# Designing a minibinder for ribosomal protein uS15

The target is bacterial small ribosomal subunit protein uS15.

Target sequence: MVEKKTTNIAEKNNSKKDVKKNDSGSSEFQVTVFTKRIKTLTEHLKINKKDHNTRRGLMRLVGKRKKILSYLKGKSTDRYDSIIKSLGLRR

Starting binder: DDEVWKKIKEVFKLYKRLSDLDDVAEAKGMEESKKIIDKTMNSALELIEILGKLAYSDDEEAKQKAFNSLDKIRNAVEKLEKEVLN

Predicted structure:
């Protein structure tokens, strides 16, 4: 039994987001994931400045994060302020 | 904040313009222009990250500073276009 199952741990973390339609922390999880991906793609572009697929992907992720955060701000100012502070997106 | 989002989209457009300028500068052997283009592209990536955080901030002084940096990048791109494409 040498099957690589590291995806099981990551999959469980991701699947929590997918099943929580009523926004019981799902928005915060999605914003966290997008923030990590945005950082990764930004660092990639610093090295591979003409990777236009990555540039377009970065713009797309920034837009997705904005959409979710706008939703969260309209739903709960307290949750919005908390996630903004915890991710270092300011106040 | 729709103003900051508009600025982010502008910086992405300026980044693409810089990439296109680099292709032309490379073809023409304009090494000093390529150095300025590279530095300006780094500044644009940093500004995208800064604006991405400021979109959710009440810090108006930091926003104005970031907007001033965008103006400097835009001016650099316009100057580079005149030098590289002509």
């Amino acid at each position: 039994m040498v099957e690589k199952k590291t995806t099981n741990i990551a999959e469980k973390n991701n699947s929590k987001k997918d099943v929580k339609k009523n926004d019981s922390g799902s928005s915060e999880f999605q914003v966290t994931v997008f923030t990590k991906r945005i950082k990764t793609l930004t660092e990639h572009l610093k090295i591979n400045k003409k990777d236009h697929n990555t540039r377009r992907g970065l713009m797309r992720l920034v837009g997705k994060r904005k959409k979710i955060l706008s939703y969260l701000k309209g739903k709960s100012t307290d949750r919005y302020d908390s996630i903004i502070k915890s991710l270092g997106l300011r106040r | 904040d729709d103003e900051v989002w508009k600025k982010i989209k502008e910086v992405f457009k300026l980044y693409k313009r810089l990439s296109d300028l680099d292709d032309v500068a490379e073809a023409k052997g304009m090494e000093e222009s390529k150095k300025i283009i590279d530095k300006t592209m780094n500044s644009a990536l940093e500004l995208i990250e800064i604006l991405g955080k400021l979109a959710y901030s009440d810090d108006e002084e930091a926003k104005q500073k970031a907007f001033n940096s965008l103006d400097k990048i835009r001016n650099a791109v316009e100057k580079l276009e005149k030098e590289v494409l002509n």

Every structure and outcome here is a model's prediction, not a laboratory measurement.

## Along the binder's second helix

Q: Is E49N+Y56N predicted to weaken or strengthen binding?

A: Strengthen it, so both mutations stay. Binder position 49 gives up its salt bridge to target K39. The smaller N56 still lies against target L69 and Y80, and makes backbone hydrogen bonds with K73 and Y80. Either mutation could be responsible.

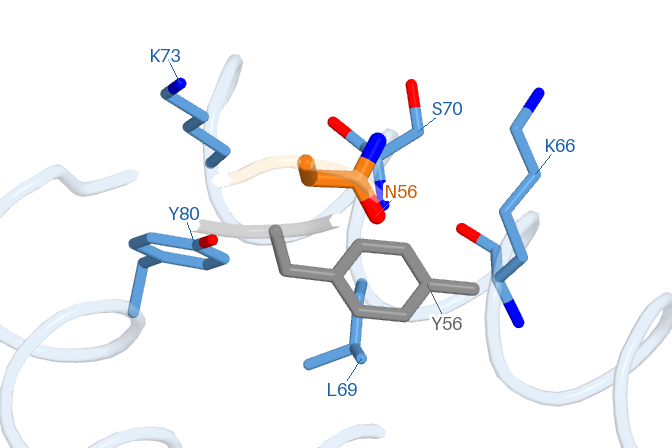
Y56N near target L69, K73 and Y80, with the old binder overlaid on the new pose (old side chain gray, new orange, target blue). Here and below, any dashes link polar atoms that lie close in one sampled model; the description keeps to bonds found in a majority of the models.

Q: What does D38S+G52Q do to predicted affinity?

A: It rises, and this candidate becomes the best design so far. Binder S38 forfeits a salt bridge to target K49, but Q52 reaches where glycine hardly could, touching target V62 and hydrogen-bonding to R65. Binder K53 and L54 also pick up the target's tail at R90 and R91.

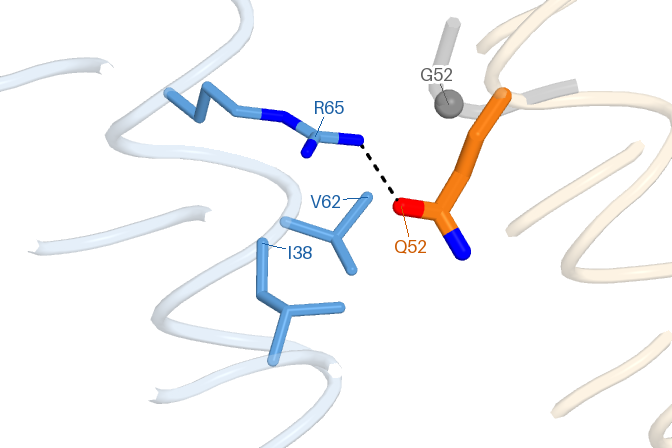
G52Q with target I38, V62 and R65.

Q: With W5D+N56Y, would the modelled complex be more or less stable?

A: Less stable, so neither is kept. Binder D5 retains target K66 but loses tryptophan's contacts with V62 and G63. Tyrosine at 56 lacks asparagine's hydrogen bonds to target Y80 and the L89 backbone. Both losses plausibly matter.

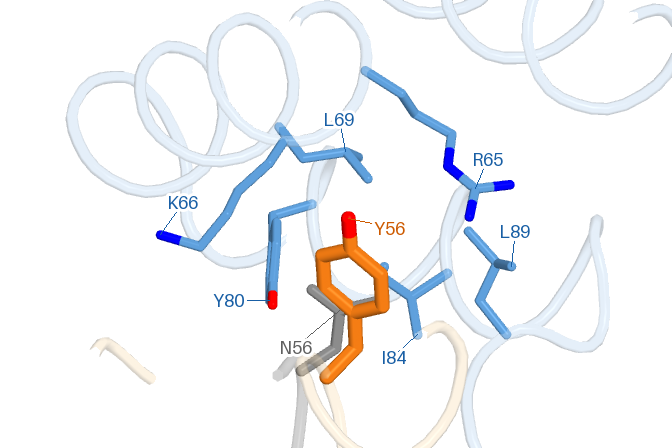
N56Y with target L69, Y80, I84 and L89.

## The middle of the interface and the target's tail

Q: Should we expect L45F+A62R to loosen or tighten the association?

A: Loosen it greatly; the pair is dropped. Binder F45 keeps leucine's contacts with target L45 and K46 and adds T42. Binder R62, however, puts positive charge near target R91. Repulsion or the ring's bulk might be the cost.

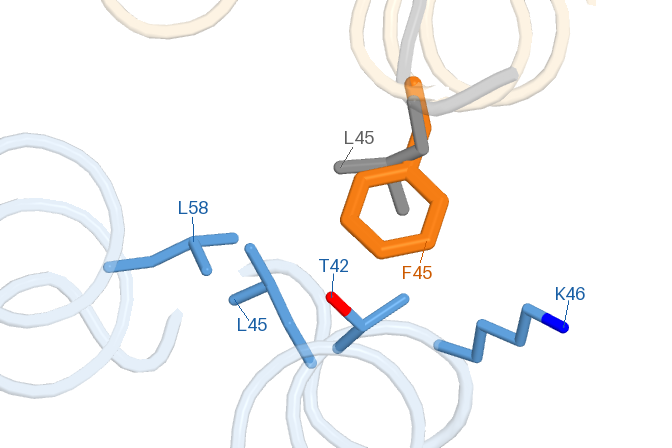
L45F with target T42, L45, K46 and L58.

Q: How does computed affinity respond to K16W+K53E?

A: It falls sharply, and both are discarded. Binder W16 holds target R55 but loses H52. Where binder K53 lay along target L89, R90 and R91, the shorter glutamate only grazes the tail, and nearby N56 loses its bond to target Y80.

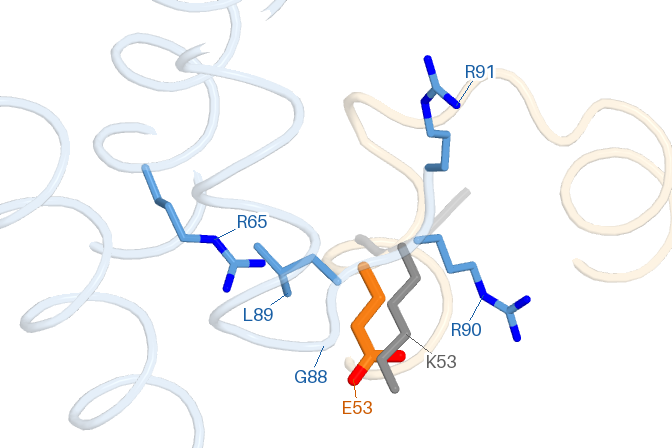
K53E with target R65, L89, R90 and R91.

Q: Would I8A+K53E make the predicted complex more or less stable?

A: Much less stable, so it is set aside. Binder I8 had only a marginal contact, with target V62, and alanine has none that lasts. E53 now forms a salt bridge with target R90, yet L89 and R91 slip away. Lysine's reach may matter more here than complementary charge.

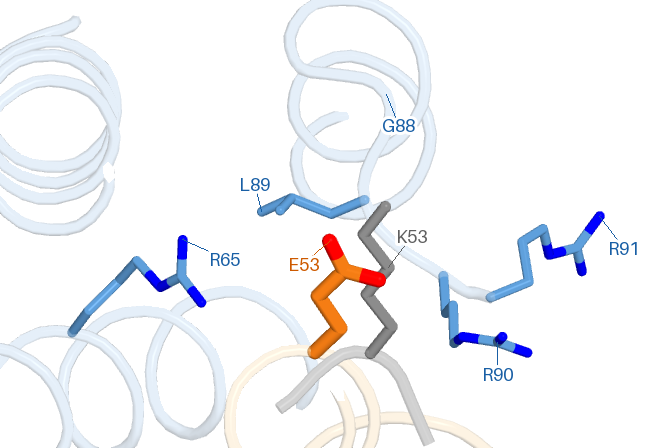
K53E beside target G88, L89, R90 and R91.

## Along the binder's first helix

Q: Does Y15W+A62R weaken or strengthen the modelled association?

A: It weakens it greatly and is not adopted. Binder W15 reproduces tyrosine's contacts with target L45, K49 and R55, while R62 finds no lasting partner. Binder N56 loses its bonds to the target's tail, but the mutated residues' own contacts don't explain the drop.

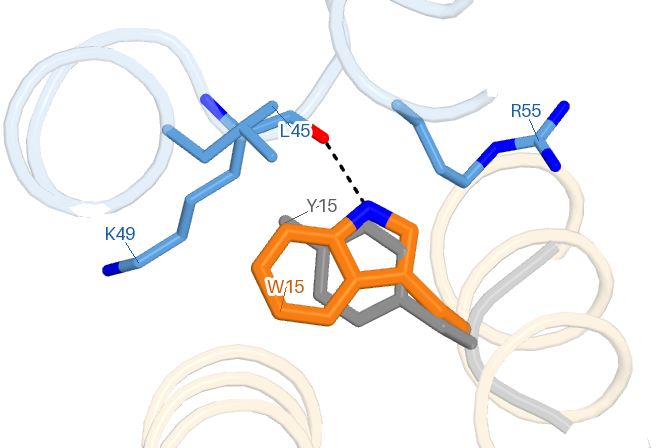
Y15W with target L45, K49 and R55.

Q: What change in predicted affinity follows F12R+Y15W?

A: A steep fall, and neither stays. The model cannot place this binder reliably, so its contacts are unknown. Binder F12 had rested on target R55, L58 and M59, a greasy, positively flanked patch that probably suits arginine poorly, though W15 may contribute.

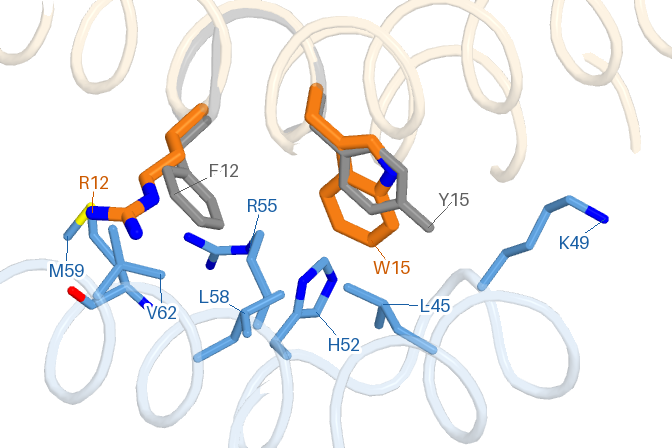
F12R+Y15W overlaid on the earlier design's pose, near target K49, R55, L58 and M59.

Q: If I8L+D23G went in, would the computed complex gain or lose stability?

A: Lose a great deal, so both are left out. Binder L8 meets target V62 more fully, but G23 gives up the salt bridge to target K50. Glycine can also destabilize a helix, which may add to the cost.

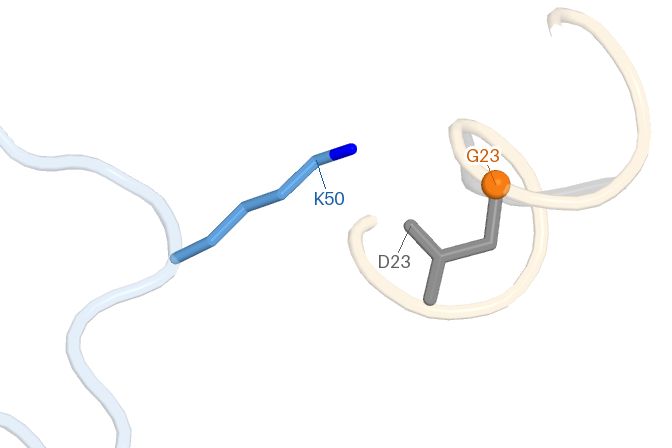
D23G with target K50.

Q: Is D22I+L54I expected to weaken or strengthen binding?

A: Neither, and the best design so far stands. Binder I22 still leans on target K50 without the salt bridge, and I54 takes over leucine's contact with target R91. The charge at 22 seems dispensable, at least with D23 present.

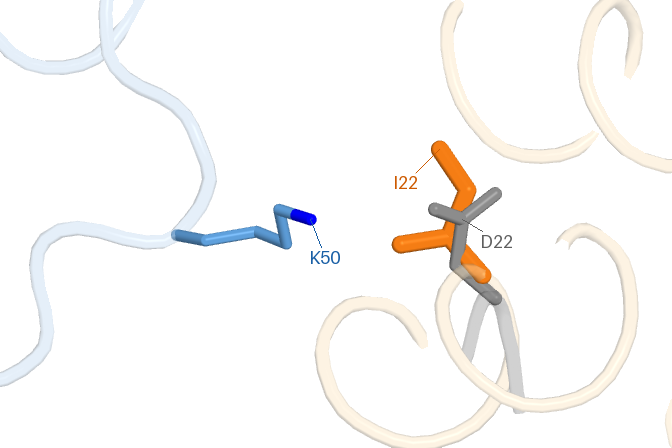
D22I with target K50.

## The target's tail and hydrophobic surfaces

Q: Where does K53R+N56K take predicted affinity?

A: Far down; the candidate is dropped. Binder R53 hydrogen-bonds to the target's G88 backbone and keeps L89, but releases R90 and R91. K56 replaces asparagine's network with only a backbone bond to target Y80. Keeping the positive charge at 53 does not preserve the grip on the tail.

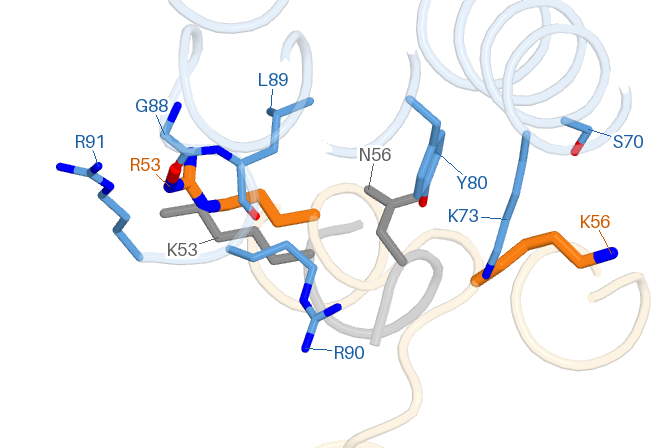
K53R+N56K with target Y80, G88, L89, R90 and R91.

Q: Would F12L+L54Q leave the modelled complex more or less stable?

A: Far less stable, so neither carries forward. Binder L12 touches target L58 and M59 but no longer R55, and Q54 lets go of target R91. The binder also settles differently, perhaps because two separate footholds are disturbed together.

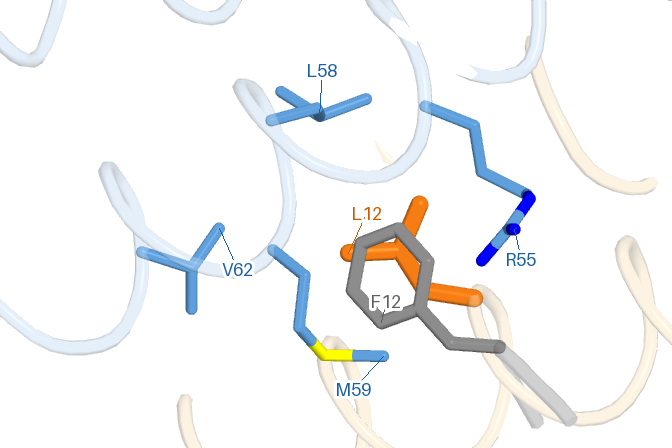
F12L with target R55, L58, M59 and V62.

Q: Does the model have D23S+K53Y weakening or strengthening the association?

A: Weakening it, and the pair is not kept. Binder S23 trades the salt bridge with target K50 for a hydrogen bond. Y53 covers target G88, L89 and R91 but misses R90. Both substitutes appear to do only part of the original job.

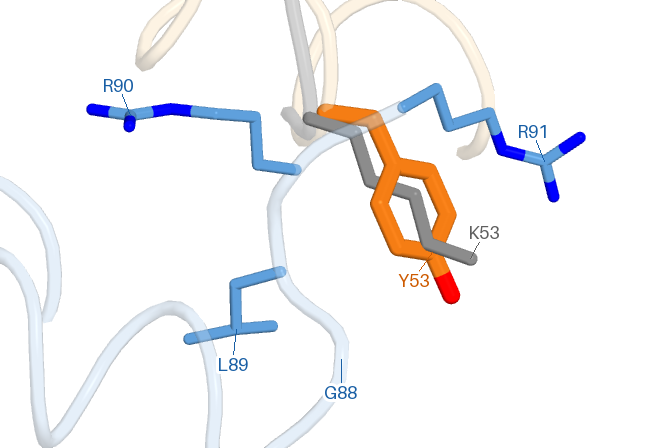
K53Y with target G88, L89, R90 and R91.

Q: What happens to computed affinity with L45Q+S57N?

A: It drops heavily, and both are discarded. Binder L45 had nestled against target L45 and K46, while S57 skimmed R90 and R91. Neither replacement holds a contact, and the binder moves. A polar amide plausibly makes a poor partner for the target's leucine.

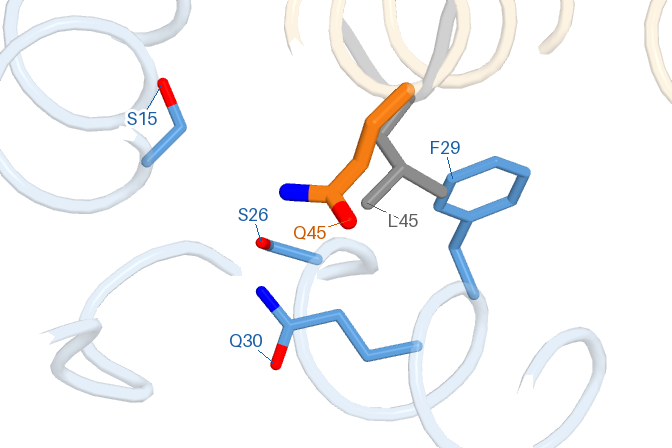
L45Q with the old binder overlaid on the new pose, near target S15, S26, F29 and Q30.

## The rim and the binder's aromatic residues

Q: With S19G+N49E, is the predicted complex more or less stable?

A: More stable, making this the best design so far. Binder position 19 has only faint contacts before and after. The restored E49 now touches target T42 and forms a salt bridge with K46 instead of K39, despite the like charge of nearby E43. That may explain the gain, but an earlier improvement removed this glutamate, so context probably matters.

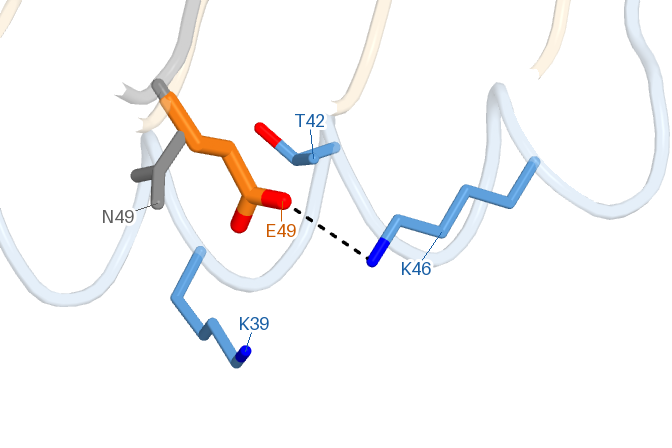
N49E with target K39, T42 and K46.

Q: Is F12V+D22Q predicted to loosen or tighten binding?

A: Loosen it greatly, so it is set aside. Binder V12 no longer reaches target L58, and Q22 hardly meets target K50. Since an earlier candidate tolerated losing the charge at 22, suspicion falls more on valine.

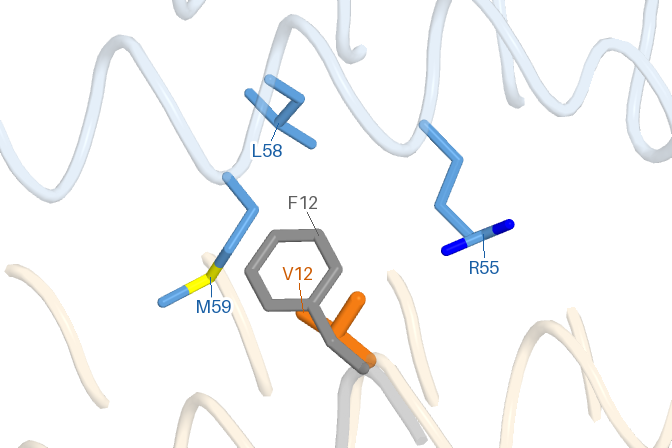
F12V with target R55, L58 and M59.

Q: How does Y15Q+K16Y change predicted affinity?

A: It plunges, and neither is adopted. Binder Y15 had lain against target L45, K49 and R55 and hydrogen-bonded to the K49 backbone; Q15 does none of this. The binder repositions, carrying residue 16 from target R55 to V62 and K66. Y15 may help fix the binder's alignment.

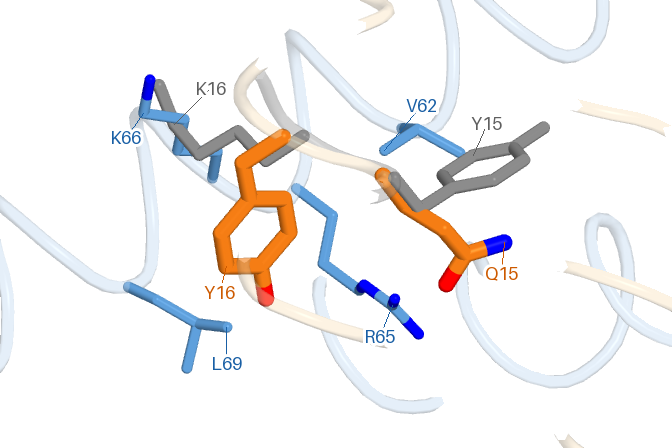
Y15Q+K16Y with the old binder overlaid on the new pose, near target V62, R65, K66 and L69.

Q: Would F12Q+S57A make the computed complex more or less stable?

A: Less stable, and both are left out. Binder Q12 keeps target R55 and M59 but loses L58. Alanine lacks the hydroxyl of binder S57, and the hydrogen bond to the target's R91 backbone disappears.

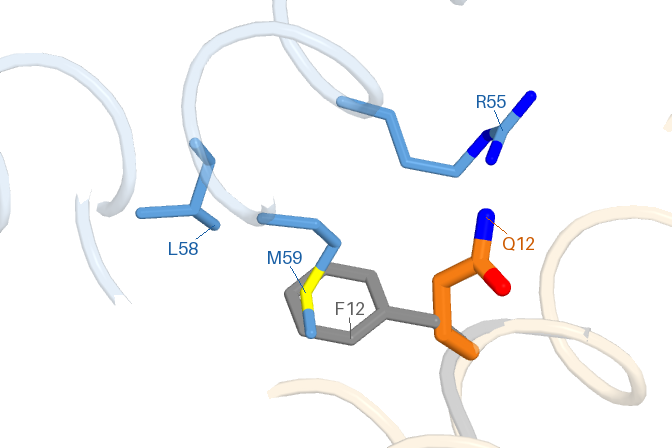
F12Q with target R55, L58 and M59.

## What uS15 wants from a binder

The best design overall carries S19G+D38S+G52Q+Y56N, with E49 back in place. It is predicted to bind far better than the start, with a confidently modelled interface.

Final binder: DDEVWKKIKEVFKLYKRLGDLDDVAEAKGMEESKKIISKTMNSALELIEILQKLANSDDEEAKQKAFNSLDKIRNAVEKLEKEVLN

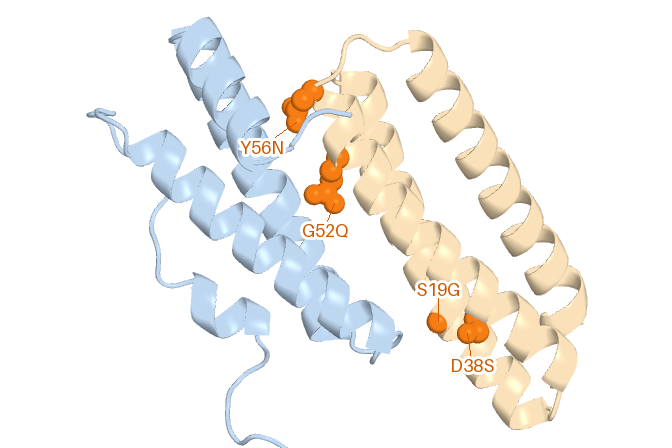
The final complex, with the target pale blue, the binder pale orange and side chains that differ from the start as orange spheres.

Mutations were always tested in pairs, so each preference is an inference. The predictions favor a hydrophobic core: binder F12 across target R55, L58 and M59, Y15 against L45, K49 and R55, L45 against L45 and K46, and W5 on V62 and K66.

Around it, they favor well-placed polar groups: acidic D23 for target K50, E49 for K46, and a glutamine at 52 long enough to reach R65. The target's tail, L89 to R91, is best served by lysine at binder position 53, leucine or isoleucine at 54, and the small hydrogen-bonding N56 and S57.

The predictions argue against shrinking F12 or making it polar, replacing Y15, L45 or K53, enlarging N56, and putting arginine at binder position 62. Although the target is rich in positive charge, an added acid is no guarantee of better predicted binding: shape and reach seem to count as much.